# Nanobody recognition of an AIG2-like domain

The target was a gamma-glutamylcyclotransferase AIG2-like domain-containing protein from Wenyingzhuangia, possibly represented here by a single domain.

Target sequence: MYKLFTYGTLQDETVQQMLFNKKIKGIPDSIIGFDKKEINLEGNIYPILIKNQKSLEKIKGTCYNLSESDILICDEYEGCEYKRITTKLTSGIKAWVYISSKE

Starting nanobody (VHH) sequence: QVQLQESGGGLVQAGGSLRLSCAASGSFRMIQVAGWYRQAPGKQRELVAAISRGGRANYANSVKGRFTISRDNAANTVYLQMNSLKPEDTAVYYCNVVVKDDFGFHVLYWGQGTQVTVSS

The predicted pose of the binder on its target:
């Protein structure tokens, strides 16, 4: 089983149903070590995370327990613009998170 | 912006077939996942079928073996082939699409809905 923390559209039940043909129960959690900023792209406001190991800002999201097949579905959904790394959530749980592939 | 154009609905006799189309247009990189939801009067909206960017499909149990979802990536169009239609398939069908926009973000869009009516 894989623990995945997400702060994006993977939390949307509509997206979950399309990806997994089910809704997945998750537990609210957070991460630190990132700055959350908003960028304006063609009139739309988008949140982005910028790695900042000194940041104590809690970025809220949801942690899910996923099967191996489900995490591979998430990999396809996130695409090559993202990569998975492990991190420690503020709850103490070790989980995967998607971050930008560009460093 | 992305716009969804749905077509292919209508009235059909039980046992008949319909093919729904949902064409996405506008500025975006690709469709990440797409699907069809339906809502009958007095009922909650339910997922009918979905298809991933790689073509992996899933279906509601009530439509397995009768409906087939597919996509044409060059046309940015998603199709739902509905065979062996039953009166209980009567509903408004909504296309739902998640795109990766030009900046790499995922954005959800819903179609306006198309009526499917199956007479007994």
């Amino acid at each position: 089983m894989y623990k995945l923390f997400t702060y994006g559209t993977l939390q949307d039940e509509t997206v979950q149903q399309m990806l997994f043909n089910k809704k997945i129960k998750g537990i609210p959690d957070s991460i630190i070590g990132f700055d959350k900023k908003e960028i304006n792209l063609e009139g739309n406001i988008y949140p982005i995370l910028i790695k900042n190991q000194k940041s104590l800002e809690k970025i809220k999201g949801t942690c899910y327990n996923l099967s191996e097949s489900d995490i591979l579905i998430c990999d396809e959904y996130e695409g090559c613009e993202y990569k998975r790394i492990t991190t420690k959530l503020t709850s103490g749980i070790k989980a995967w998170v998607y971050i930008s592939s560009k460093e | 912006q992305v716009q969804l154009q749905e077509s292919g609905g209508g009235l059909v006799q039980a046992g008949g077939s319909l093919r729904l189309s949902c064409a996405a247009s506008g500025s975006f990189r690709m469709i990440q996942v797409a699907g069809w939801y339906r809502q009958a009067p007095g009922k909650q909206r339910e997922l009918v079928a979905a298809i991933s960017r790689g073509g992996r499909a899933n279906y509601a149990n009530s439509v397995k073996g009768r409906f087939t979802i597919s996509r044409d990536n060059a046309a940015n169009t998603v199709y739902l082939q509905m065979n062996s239609l039953k009166p209980e398939d009567t509903a408004v069908y909504y296309c739902n699409v998640v795109v990766k926009d030009d900046f790499g973000f995922h954005v959800l869009y819903w179609g306006q809905g198309t009526q499917v009516t199956v007479s007994s």

The site combined a helical face bearing the target's T14, V15, M18, L19 and Y77, an acidic stretch containing E76, E78 and E81, and a hydrophobic patch of strand residues I39, L41, Y46 and I48. Numbering is sequential along each chain and follows no antibody scheme. All structures and outcomes below were computed, so they are plausible predictions that no experiment has checked.

Each variant was made from, and compared with, the running best, initially the starting nanobody.

## The helical face and the base of CDR3

G35S+G54L ranked lower than the start. In CDR1, serine rested against the target's M18, which glycine had only grazed. In CDR2, leucine kept the backbone hydrogen bond to target E76 and added packing there. However, binder Q32 lost its bond to the backbone of target Y77, and framework residues Y37 and L47 lost some packing, suggesting that the added bulk unsettled the fit.

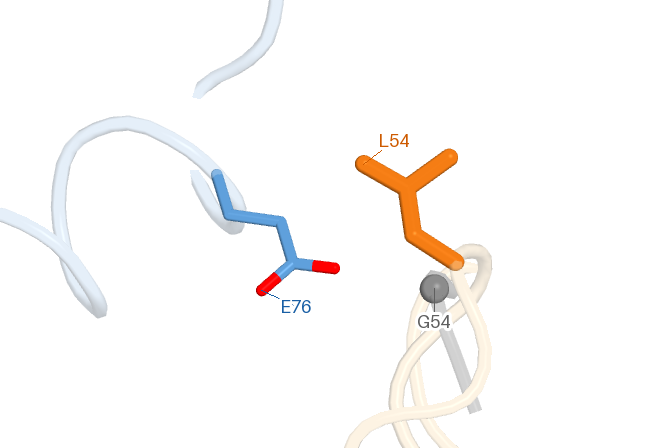
G54L beside target E76, with the old side chain gray, the new one orange and target residues blue. Throughout, dashed lines are the polar contacts of just the one model drawn; the text counts only contacts that most of the models share.

The CDR3 pair N96Y+L108I also ranked lower. Tyrosine reached target T14 as well as M18, but isoleucine only skimmed T9 and V15, where leucine had packed. Binder Q32 and V33 also stopped packing against target Y77, and these losses may have outweighed the ring's extra reach.

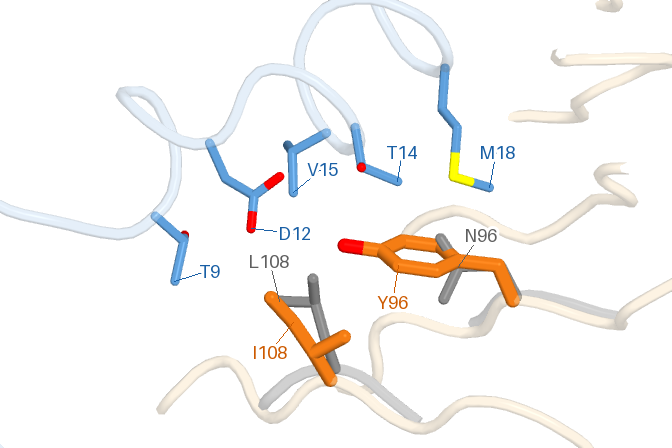
N96Y+L108I among target T9, D12, T14, V15 and M18.

V107I left the ranking about the same and was not kept. The longer CDR3 side chain turned a glancing contact with target Y46 into packing, while binder F105 lost target I39, apparently an even trade.

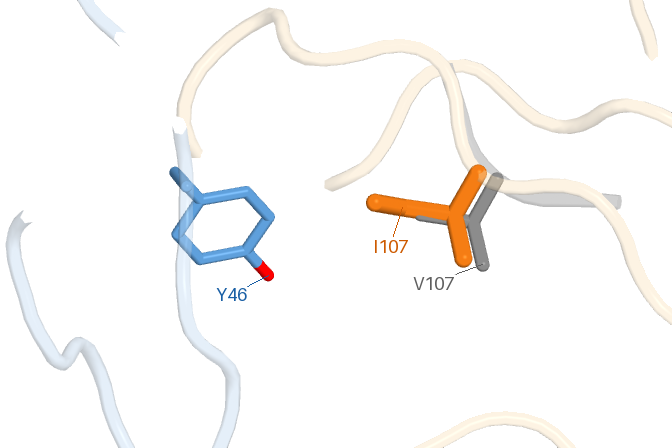
V107I beside target Y46.

## The acidic stretch and its neighbours

M30Y+H106N ranked higher and became the running best. In CDR1, methionine had lacked a steady partner, whereas tyrosine hydrogen-bonded to target E81, whose carboxylate suits a hydroxyl donor. In CDR3, asparagine preserved histidine's packing on target Y77 and its bond to that residue's backbone, giving up the packing on E78. The new bond was a plausible source of the gain, but neither mutation was tested alone.

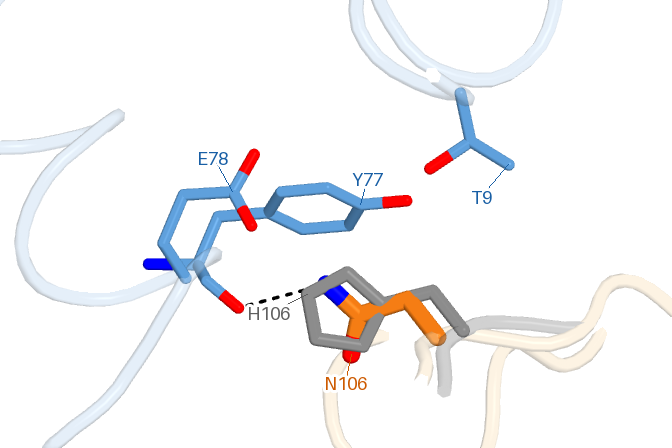
H106N with target T9, Y77 and E78.

G54A+F103Y ranked about level with the running best and was set aside. Alanine retained the backbone bond to target E76, and tyrosine in CDR3 lay against target L41 as phenylalanine had. Binder F105 also gained packing on L41, without evident benefit.

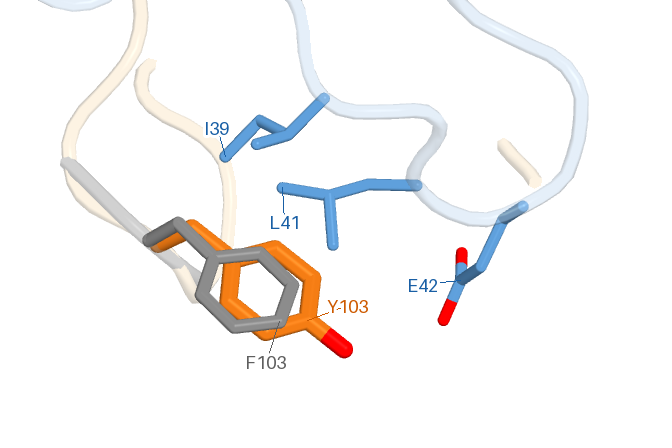
F103Y near target I39, L41 and E42.

## CDR1 and CDR3 around target M18 and Y77

With G35W+Y59N, the design ranked far lower and could no longer be placed reliably on the target. G35 had lain just within reach of target M18, and Y59 in CDR2 had made a backbone hydrogen bond to target N21. Tryptophan may have been too large for the space around the glycine, although no dependable contacts remained to show this.

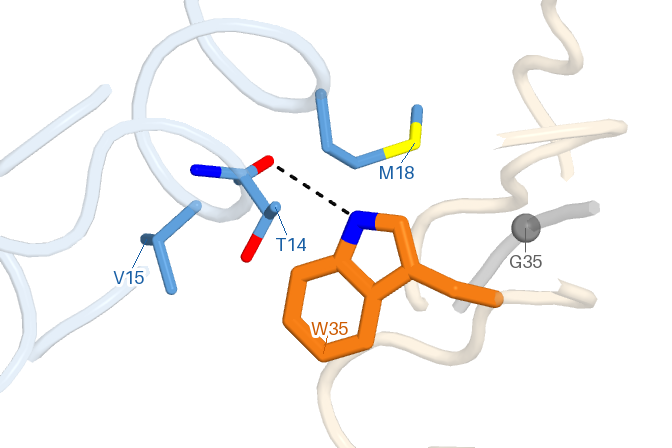
G35W with target T14, V15 and M18.

V33A+L108I ranked lower. Valine in CDR1 had packed against the target's M18, L19 and Y77, whereas alanine merely brushed L19. This time isoleucine packed on target T9, D12 and V15, where leucine's contacts had been light. Binder Y37 and L47 lost their packing on M18, and binder Y59 its bond to N21. Shrinking the valine probably left a hydrophobic gap, though the pair did not isolate that effect.

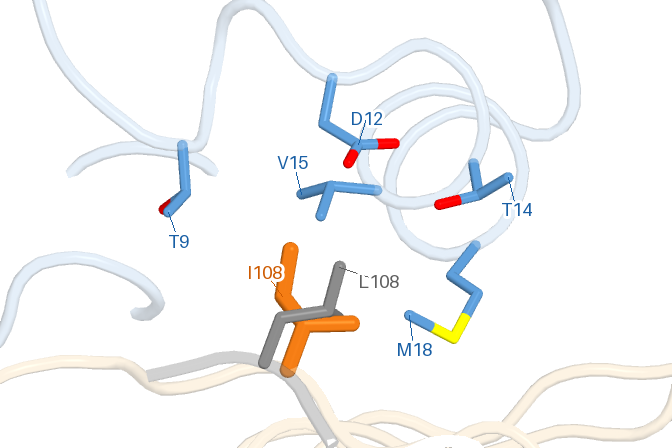
L108I among target T9, D12, T14, V15 and M18.

Q32P+D101T moved the design higher, and both mutations were carried forward. Proline kept CDR1 against target Y77 but gave up glutamine's hydrogen bonds to the backbone of E76 and Y77. In CDR3, an aspartate that had hardly met target Y46 became a threonine packed on L41. Binder Y30, N58 and F105 gained contacts, while Y37, L47 and F103 lost some. Proline may have stiffened its loop, or removing a charge may have suited the hydrophobic patch.

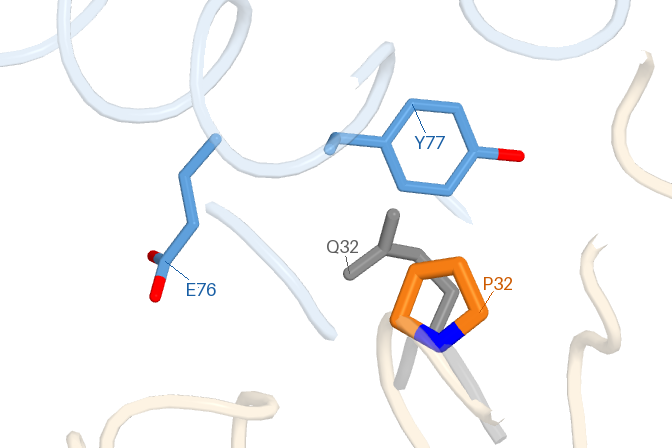
Q32P beside target E76 and Y77.

## CDR3 across the strands and adjoining helix

F105P+L108Y ranked lower. Phenylalanine had spanned the target's I39, L41, Y46 and I48, and proline held only Y46 and I48. Tyrosine exchanged leucine's packing on target T14 for D12 and V15, and hydrogen-bonded to D12. Other contacts formed, including framework packing on target M18, but binder G54 lost its backbone bond to E76.

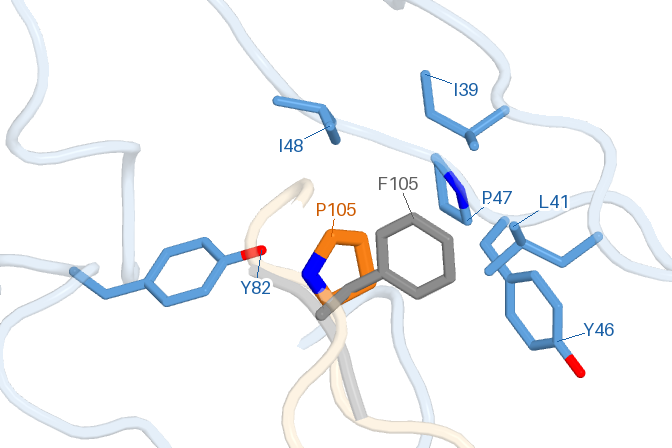
F105P facing target I39, L41, Y46 and I48.

The single mutation L108F ranked lower too. The ring packed on target T9 and D12 instead of T14, and binder F105 lost target L41, although binder Y37 regained M18. An aromatic ring at this position probably fitted less well than leucine, which could also explain the preceding variant.

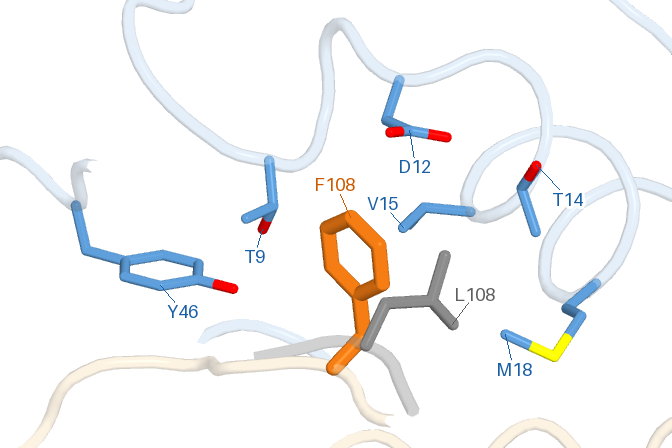
L108F among target T9, D12, T14 and V15.

F103E+F105P made no appreciable difference to the ranking and was not retained. Glutamate packed against target I39 and L41, presumably through its methylene groups, where phenylalanine had met I39 alone. Proline covered target I39, Y46 and I48 but not L41, and binder Y109 gained target E42. The patch thus stayed covered without either ring.

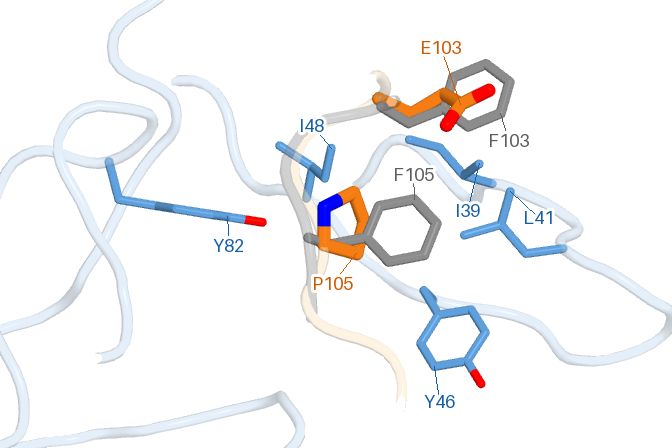
F103E+F105P with target I39, L41, Y46, I48 and Y82.

On its own, F105V ranked higher, giving a new running best. Valine kept target Y46 and I48 while releasing I39 and L41. Binder F103 then extended onto L41, and binder L108 onto target V15. The compact hydrophobic side chain seemed to let its neighbours settle more closely.

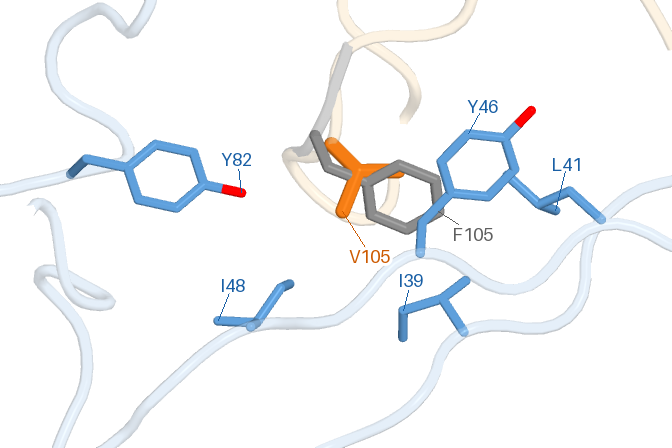
F105V facing target I39, L41, Y46, I48 and Y82.

A34G+F103G placed lower. Binder position 34, in CDR1, stayed in marginal contact with target M18, but removing the ring at 103 gave up the packing on target I39 and L41. Binder L108 also lost V15. Both reduced hydrophobic cover and the flexibility of the glycines could have contributed.

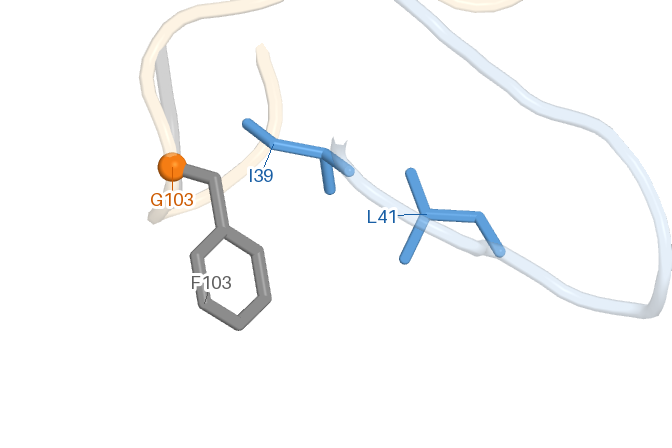
F103G beside target I39 and L41.

## The CDRs along the helices and acidic stretch

Y30M+V98T ranked lower. Restoring methionine removed the hydrogen bond and packing with target E81. Threonine in CDR3 still lay against target Y77, but brought a hydroxyl into a contact that valine had kept nonpolar. Binder G54 lost its bond to target E76, and easing the like-charge approach of binder R29 to target K102 did not compensate.

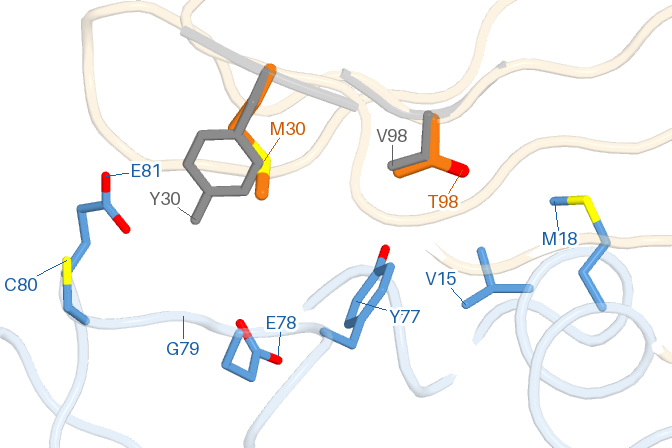
Y30M+V98T with target residues including M18, Y77 and E81.

For Y30H+N96S the ranking was essentially unchanged, and the running best stood. Histidine made no steady contact, while serine packed on target M18 as asparagine had. Losing the bond to target E81 was therefore tolerable here. Either serine offset the loss, or the previous decline owed more to V98T.

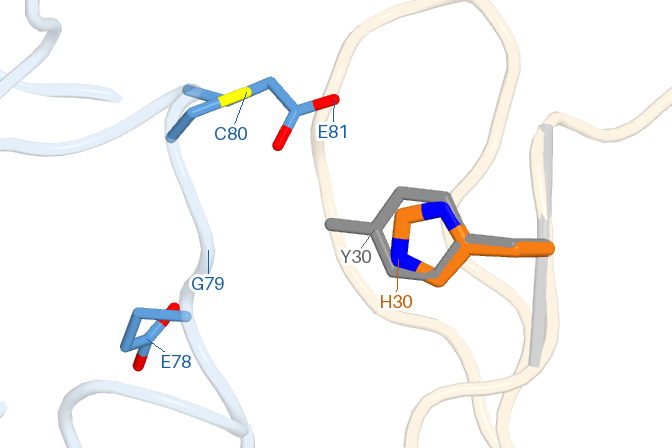
Y30H near target E78, G79, C80 and E81.

A34P+G35S ranked far lower, with no trustworthy binding arrangement predicted. Both original residues had only lightly touched target M18, so their contacts did not explain so large a fall. Proline, which lacks a backbone hydrogen-bond donor, may have distorted the strand leaving CDR1, and serine may have added crowding.

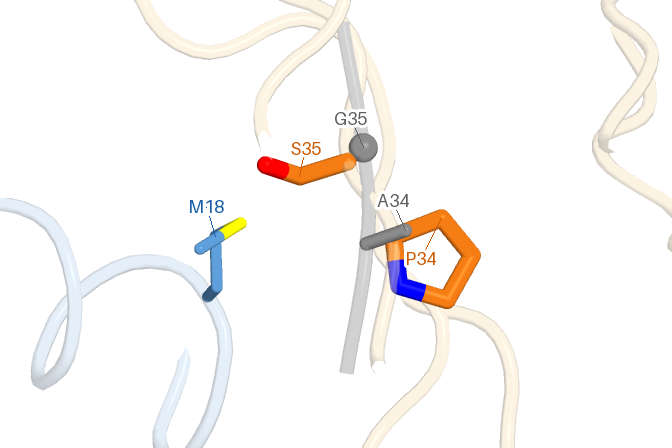
A34P+G35S laid onto the earlier design's pose, beside target M18.

R56G+Y59K ranked about the same and was not adopted. Glycine in CDR2 lost arginine's salt bridge to target E76, its packing on I73 and its bond to the L19 backbone. Lysine made a backbone bond to target N21, which tyrosine had by then only grazed, and binder S52 bonded to E76, perhaps making up the difference.

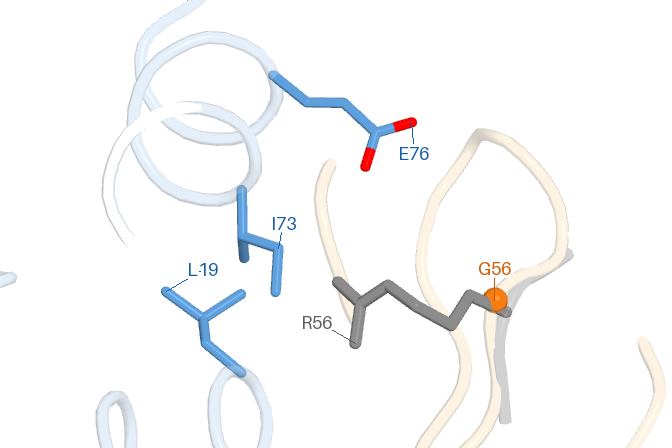
R56G with target L19, I73 and E76.

## The assembled interface

The best design overall carried M30Y+Q32P+D101T+F105V+H106N. It ranked far higher than the start, and its interface was predicted with confidence.

Final sequence: QVQLQESGGGLVQAGGSLRLSCAASGSFRYIPVAGWYRQAPGKQRELVAAISRGGRANYANSVKGRFTISRDNAANTVYLQMNSLKPEDTAVYYCNVVVKTDFGVNVLYWGQGTQVTVSS

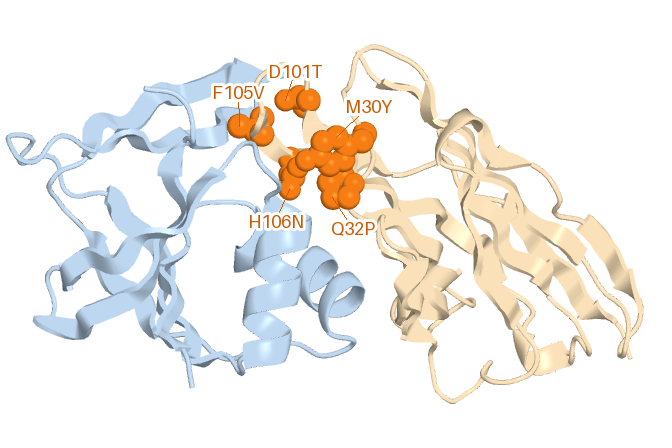
The final complex, with the target pale blue, the binder pale orange and side chains differing from the start as orange spheres.

The predictions favored close hydrophobic packing on both the helices and the strands. Binder V33 and V98 met target Y77, with V33 also covering M18 and L19, while binder Y37, L108 and W110 gathered around target T14. On the strands, valine was preferred to phenylalanine at binder position 105, accompanied by a neutral T101 and a side chain at 103 long enough to reach target I39 and L41.

Polar contacts complemented this packing. Binder R29 and K100 formed salt bridges with target E81, and binder N58 and N106 hydrogen-bonded to the target's backbone. Y30, P32, T101 and N106 were favored in the binder only as members of pairs, and the contacts of Y30 and R56 could be lost without penalty alongside other mutations.

The predictions argued against replacing binder L108, especially with a ring, and, on the evidence of paired mutations, against enlarging G35, altering A34, shrinking V33, making V98 polar or reducing F103 to glycine. Overall, they favored side chains sized to preserve their neighbours' packing over those that simply added contacts of their own.